The target was the ribosomal processing cysteine protease Prp from Erysipelotrichaceae: MIHIAVNESNHRIVDLEIKGHAGSDVYGHDLVCAVVSGIGTGLCNALDELCGVKDIVVEEGHISIHIQHPSERTELILRTGLIQLQTAMEANRKFIIIKISEV

The starting binder was a 125-residue nanobody: QVQLVESGGGSVQAGGSLRLSCAASGSTSSLKRVGWFRQAPGKEREGVAALDLKTGTEYYANSVKGRFTVSLDNAKNTVYLQMNSLKPEDTALYYCAAALVLRRSLGSEESYDYWGQGTQVTVSA

Backbone model:
Amino acid sequence: MIHIAVNESNHRIVDLEIKGHAGSDVYGHDLVCAVVSGIGTGLCNALDELCGVKDIVVEEGHISIHIQHPSERTELILRTGLIQLQTAMEANRKFIIIKISEV
Amino acid sequence: QVQLVESGGGSVQAGGSLRLSCAASGSTSSLKRVGWFRQAPGKEREGVAALDLKTGTEYYANSVKGRFTVSLDNAKNTVYLQMNSLKPEDTALYYCAAALVLRRSLGSEESYDYWGQGTQVTVSA
């Protein structure tokens, strides 16, 4: 199960975390992990290259992004990534959970 | 036309649990989101949790994060709010609401098109 947790403050994303592998042993579900990992790592790279965001952890089974200073640019990039993750969840509801909390 | 009926409210001691139900009837296939709101005496109605019916994305207010869980029983057209580790501050009239348009957040009450009558939750110390 892949768990995605998002924290928002003042209508902007300030935290995004992706945890877990699909520890699924079912073939075809490794593609779900690949999609989520591709979106997640691409998001991290975009934030770094375009916005200079450095509070990023990328490890096996764990991606964590913290936004110290939310901006229109970070929000656009993060919201785009979240929409892509939600798109992946729509097709793979058994393997992806997304929770969004206001802080 | 959509009708929403809440049930499952009641009184419980702090630390207890309750499960609220929101049964939807009518033209429900067009609904995009179901939200839970609450209003304590003398306070404004506030969003508590919501569920995106297409993607399954769950939305929570910070005050209930980790304690409340939304879920859907598609066969019964019913959305649940599981409330655990209840506190006296959770005492309120709880409303179910539904929206025809997908929103990007928990949303304000203006974002919802249909509303239930509410069910009372009372948490004693």
């Amino acid at each position: 199960m892949i768990h995605i947790a998002v924290n928002e403050s003042n209508h902007r994303i300030v935290d995004l975390e992706i945890k877990g592998h699909a520890g699924s042993d079912v073939y075809g579900h490794d593609l779900v992990c690949a999609v989520v990992s591709g979106i997640g790592t691409g998001l991290c790279n975009a934030l770094d290259e375009l916005c200079g965001v450095k509070d990023i952890v990328v490890e096996e089974g764990h991606i964590s992004i913290h936004i110290q200073h939310p901006s229109e640019r970070t929000e656009l990039i993060l919201r785009t990534g979240l929409i892509q993750l939600q798109t992946a969840m729509e097709a793979n509801r058994k393997f992806i959970i997304i929770k969004i909390s206001e802080v | 036309q959509v009708q929403l009926v809440e049930s499952g409210g009641g009184s419980v001691q702090a630390g207890g649990s309750l499960r609220l139900s929101c049964a939807a009837s009518g033209s429900t296939s067009s609904l995009k989101r179901v939200g839970w709101f609450r209003q304590a005496p003398g306070k404004e109605r506030e969003g508590v949790a919501a569920l995106d019916l297409k993607t399954g994305t769950e939305y929570y207010a910070n005050s209930v994060k980790g304690r409340f869980t939304v879920s859907l029983d598609n066969a019964k057209n019913t959305v649940y709010l599981q409330m655990n580790s209840l506190k006296p501050e959770d005492t309120a009239l709880y409303y179910c609401a539904a929206a025809l348009v997908l929103r990007r957040s928990l949303g304000s009450e203006e974002s919802y098109d249909y509303w239930g009558q509410g069910t009372q939750v009372t948490v004693s110390a």

The site centred on the target's C-terminal strand, Ile97 to Glu102, with Gln86, Met89 and Glu90 in the preceding helix and Arg93 in the connecting loop. Binder Glu58, Tyr60 and Asn62 paired with the strand through backbone hydrogen bonds, while CDR2 residues 53 to 57 met the helix and loop. Numbering is sequential along each chain and follows no antibody scheme. All structures and outcomes here were predicted computationally, and none was measured.

The first trial made the CDR3 substitution S111N. With it in place, predicted binding was weaker than for the starting design, which remained the parent sequence. Binder Ser111 had no stable target contact, so the contacts did not explain why the variant could not be placed confidently.

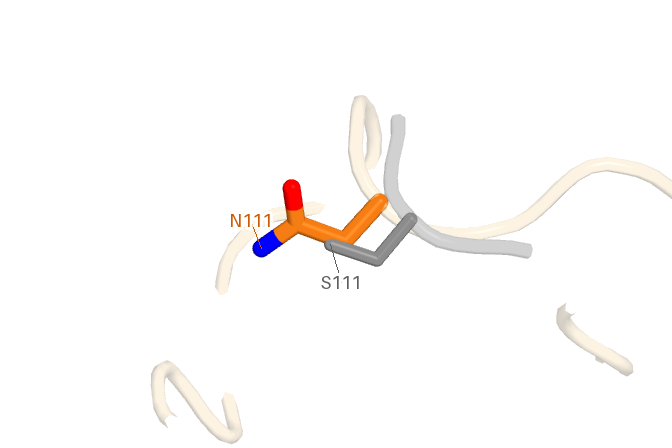
S111N, with no target residue near enough to draw; close-ups show old side chains in gray, new ones in orange and target residues in blue. The close-ups each come from a single predicted structure, whose polar contacts are dashed; the discussion ignores those that don't recur across predictions.

In terms of predicted binding, L53M/E58R made the binder far inferior to the parent sequence. In CDR2, Leu53 had made a backbone hydrogen bond to target Arg93, and Glu58 had paired with target Ile98 and Ile100 while resting against Lys99. The variant had no reliable pose. An arginine beside that lysine may have been repelled, but neither substitution was tested alone.

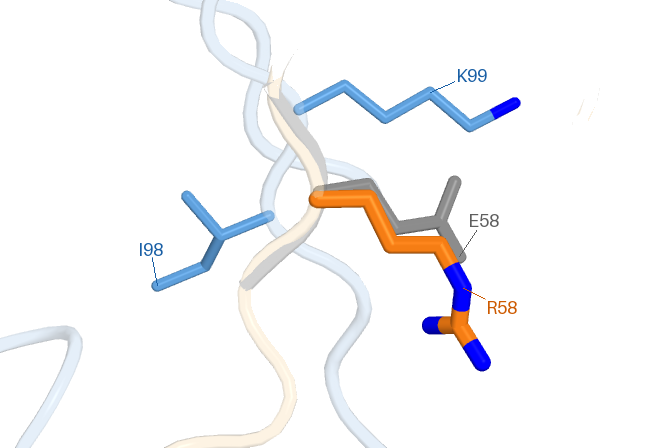
E58R, laid onto the parent's pose, with target Ile98 and Lys99.

When Y59E was introduced into the parent sequence, predicted binding declined sharply. Tyr59 in CDR2 had lain against target Ile100, and no convincing complex emerged without it. A carboxylate was probably a poor substitute for an aromatic ring beside that hydrophobic side chain.

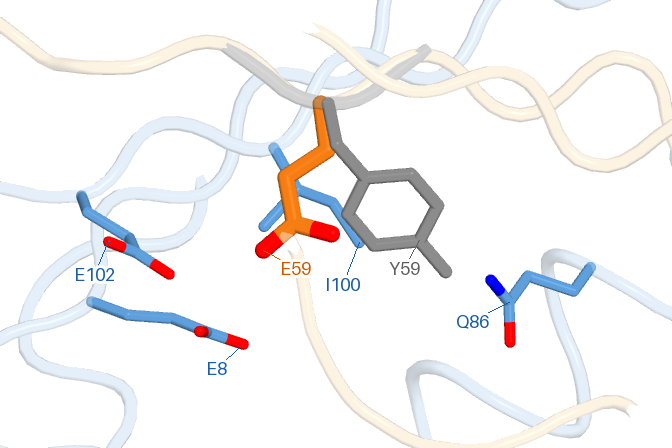
Y59E, overlaid on the parent's pose, with target Glu8, Gln86, Ile100 and Glu102.

T57E yielded a binder expected to grip the target far less firmly than the parent sequence did. Binder Thr57 had bridged the target's helix and strand, hydrogen bonding to Gln86 and touching Ile98 and Ile100. The variant's placement was uncertain. Threonine offers a hydroxyl and a methyl in little space, a combination that the longer, charged glutamate presumably could not replace.

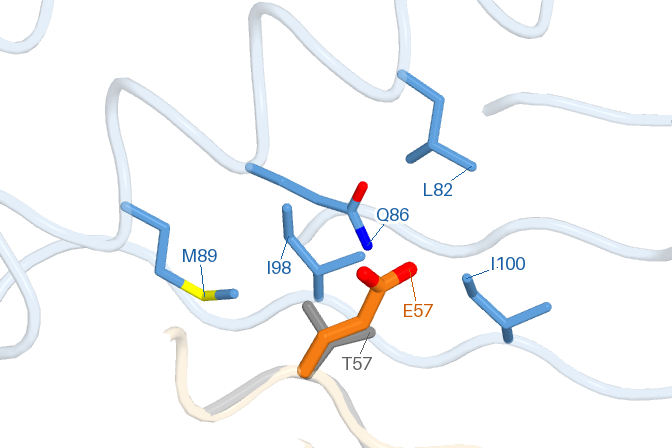
T57E, laid onto the parent's pose, with target Leu82, Gln86, Met89, Ile98 and Ile100.

With L53E/R104H in place, modelled binding was weaker than for the parent sequence. Binder Leu53 had bonded to target Arg93, and Arg104 in CDR3 had leaned on target Ile83. With no dependable pose for the variant, the loss could not be assigned to either substitution.

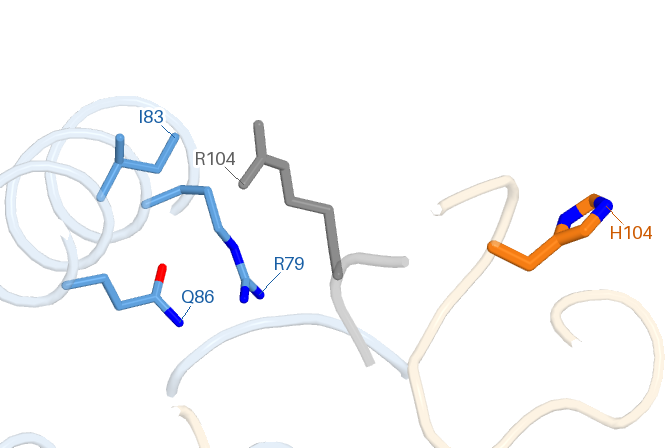
R104H, superimposed on the parent's pose, with target Arg79, Ile83 and Gln86.

In terms of computed binding, R33Q made the binder superior to the parent sequence, and it was carried forward. Neither arginine nor glutamine at this CDR1 position held a steady contact with the target. Removing the positive charge may have helped indirectly, but the contacts gave no explanation.

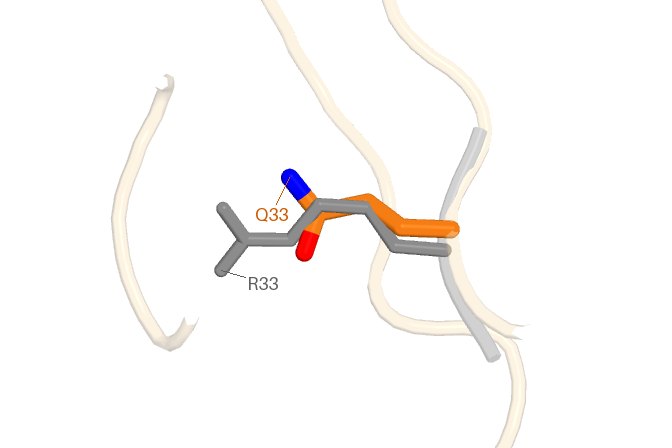
R33Q, with no target residue close enough to be drawn.

When T55D/E109I was introduced into the new parent sequence, predicted binding held steady, and the pair was not kept. In CDR2, Thr55 had touched target Gln86, whereas Asp55 lay further along the helix, against Met89 and Glu90. Binder Glu58 also gained a contact with target Ile97, while CDR3 position 109 had no lasting contact in either form. The changes may have been neutral or may have cancelled out.

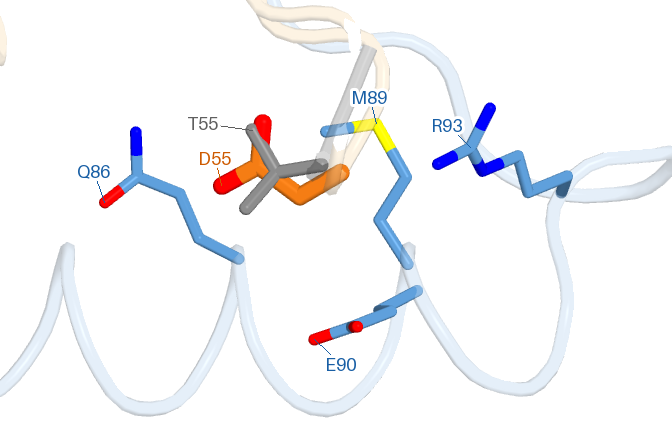
T55D, with target Gln86, Met89, Glu90 and Arg93.

T55D/D113K yielded a binder predicted to hold the target much less firmly than the parent sequence did. Binder Thr55 had met target Gln86, Asp113 in CDR3 had no regular target partner, and the variant found no clear pose. Since the previous trial had tolerated Asp55, suspicion fell on the charge reversal at 113, perhaps acting through the shape of the loop.

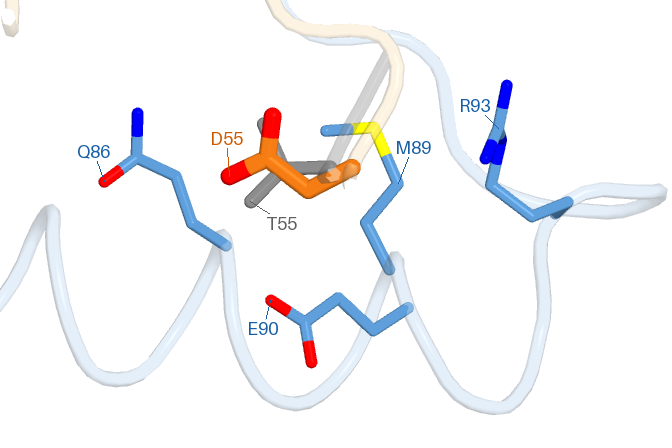
T55D, laid onto the parent's pose, with target Gln86, Met89, Glu90 and Arg93.

With K54W in place, predicted binding was far weaker than for the parent sequence. Lys54 in CDR2 had rested on target Glu90 and made a backbone hydrogen bond to Arg93. The variant could not be placed reliably, plausibly because tryptophan removed a complementary charge and added a bulky, rigid ring.

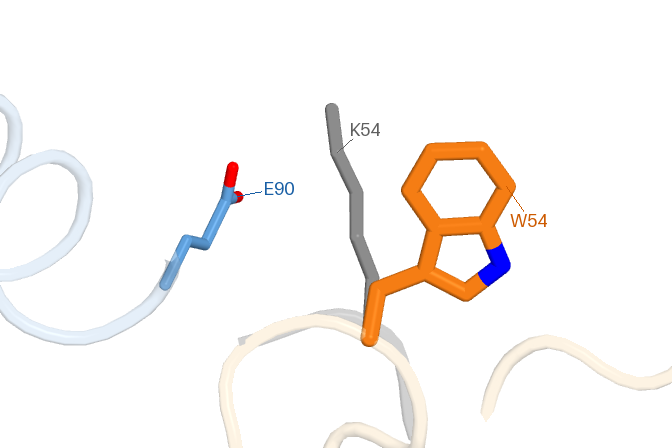
K54W, overlaid on the parent's pose, with target Glu90.

In terms of modelled binding, T55P left the binder far inferior to the parent sequence. Binder Thr55 had contacted target Gln86, but the proline variant gave no trustworthy complex. Proline lacks an amide hydrogen and restricts the backbone, either of which could have disturbed this part of CDR2.

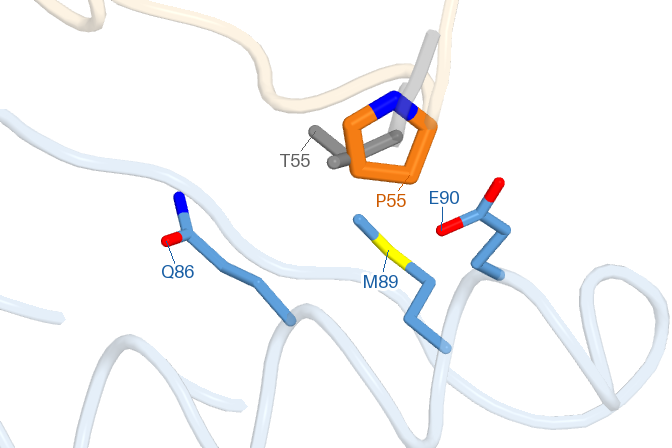
T55P, with target Gln86, Met89 and Glu90.

When G56K was introduced, computed binding fell far below that of the parent sequence. Gly56 in CDR2 had only grazed target Met89, Arg93 and Ile98, and with lysine the pose became uncertain. The position may have had little room for a side chain, or needed backbone angles that favor glycine.

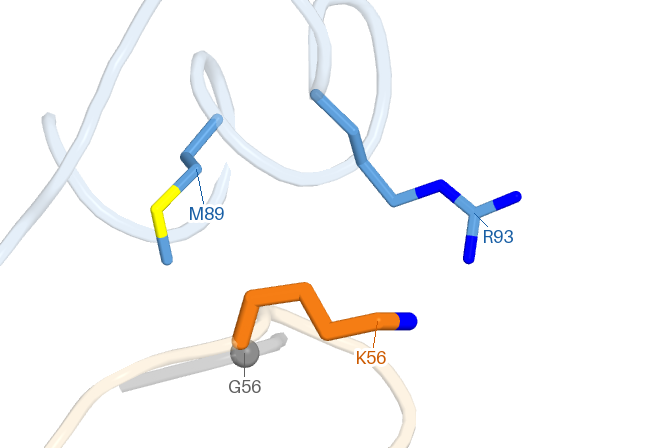
G56K, with target Met89 and Arg93.

T55D/L100D yielded a binder predicted to grip the target far more firmly, and it replaced the parent sequence. Binder Asp55 again exchanged target Gln86 for Met89 and Glu90, while neither Leu100 nor Asp100 in CDR3 made steady contact. The contrast with the other T55D pairs suggested that L100D mattered, alone or together with Asp55, although the contacts did not show how.

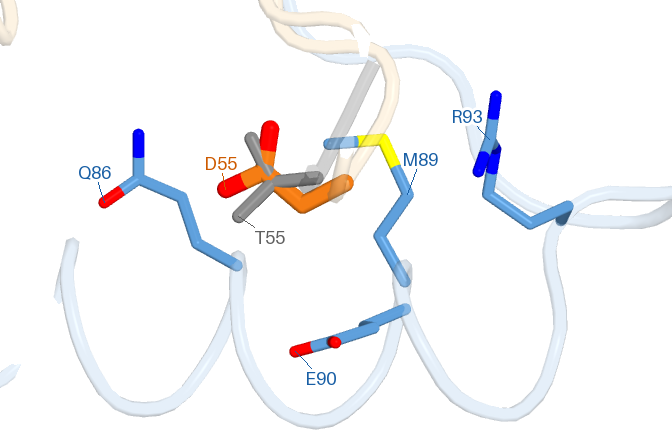
T55D, with target Gln86, Met89, Glu90 and Arg93.

With L102P/R103T/S111N in place, binding was predicted to be stronger than for the parent sequence, and all three were kept. None of these CDR3 positions engaged the target consistently before or after, so an effect on loop shape or charge was only a guess. S111N had been unfavorable alone in the starting design; here its cost was either outweighed or changed by the new context.

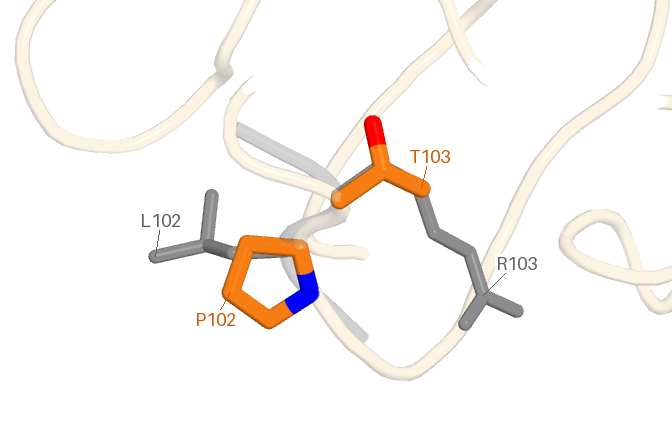
L102P and R103T, with no target residue near enough to draw.

In terms of predicted binding, D55P made the binder far inferior to the parent sequence. Binder Pro55 kept the contacts with target Met89 and Glu90, added Gln86 and made a backbone hydrogen bond to Arg93. Binder Thr57 regained target Ile98, but binder Lys54 lost its own backbone bond to Arg93. Proline had now fared badly in place of both threonine and aspartate, suggesting a backbone cost that extra contacts did not repay.

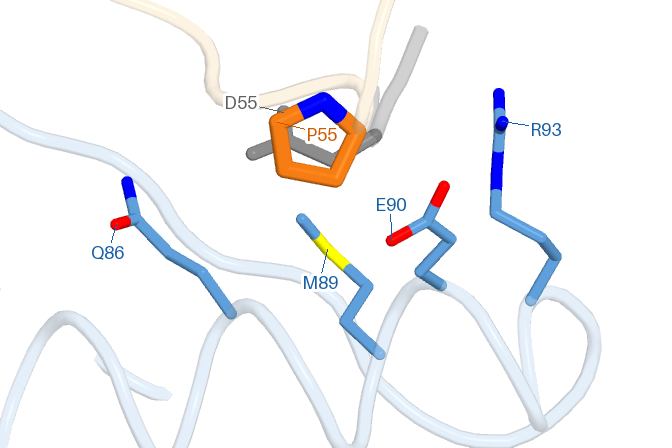
D55P, with target Gln86, Met89, Glu90 and Arg93.

When G56I/T57A/Y59R was introduced into the parent sequence, modelled binding declined steeply. The binder lost its glycine, the Thr57 hydroxyl suited to target Gln86, and the Tyr59 ring that had covered target Ile100. No credible pose remained, and any of the three substitutions could have contributed.

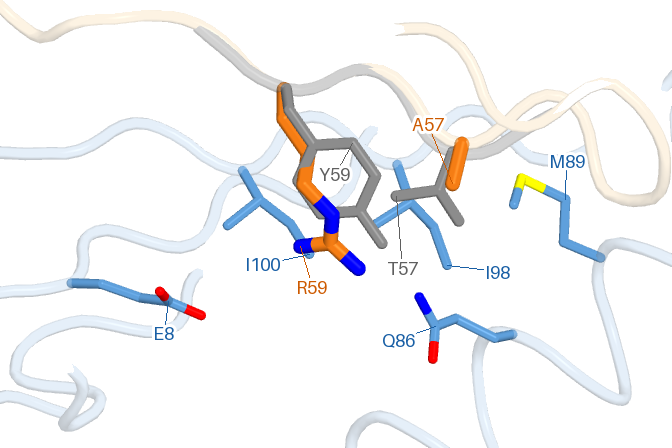
T57A and Y59R, laid onto the parent's pose, with target Glu8, Gln86, Met89, Ile98 and Ile100.

G56A/Y59M yielded a binder expected to grip far less firmly than the parent sequence did. Binder Ala56 brushed target Met89, Arg93 and Ile98 just as glycine had, while Met59 only skimmed target Ile100, where tyrosine had packed. Looser packing was a plausible cause, though a penalty for replacing glycine could not be excluded.

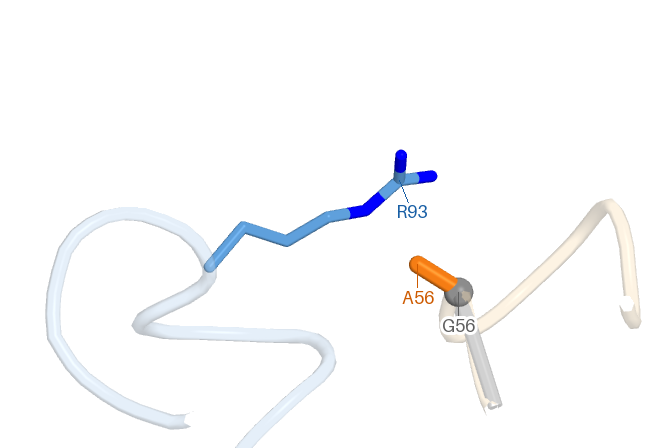
G56A, with target Arg93.

The best design overall carried R33Q/T55D/L100D/L102P/R103T/S111N and was predicted to bind far better than the start, with a confidently modelled interface: QVQLVESGGGSVQAGGSLRLSCAASGSTSSLKQVGWFRQAPGKEREGVAALDLKDGTEYYANSVKGRFTVSLDNAKNTVYLQMNSLKPEDTALYYCAAADVPTRSLGSEENYDYWGQGTQVTVSA

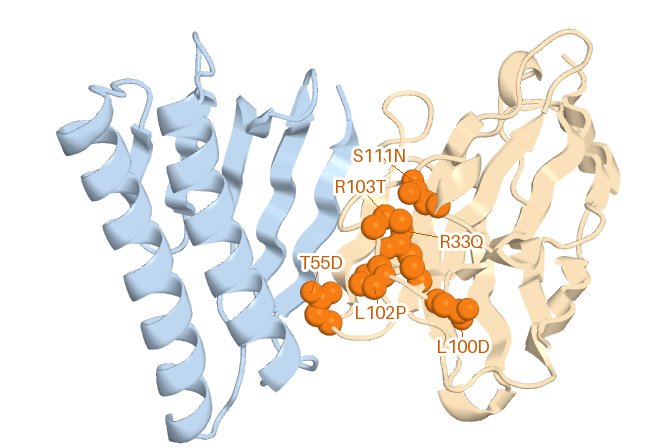
The final complex, with the target in pale blue, the binder in pale orange and side chains that differ from the start as orange spheres.

Overall, the predictions favored a binder that paired its backbone with target Ile98, Ile100 and Glu102 through Glu58, Tyr60 and Asn62, with framework Lys65 hydrogen bonding to target Asn7. In CDR2 they favored lysine at 54, which ended in a salt bridge with target Glu90; aspartate or threonine at 55; and glycine at 56. They also favored a compact hydrogen-bonding threonine at 57 for target Gln86, probably an acidic residue at 58 beside target Lys99, and an aromatic ring at 59 against target Ile100.

The predictions disfavored tryptophan at binder position 54, proline at 55, lysine at 56 and glutamate at 57 or 59. Every gain included substitutions in CDR1 or CDR3 at positions without steady target contact, and each made the binder's net charge more negative. Such positions looked the most promising to vary, provided the strand pairing and the CDR2 side chains around it were preserved.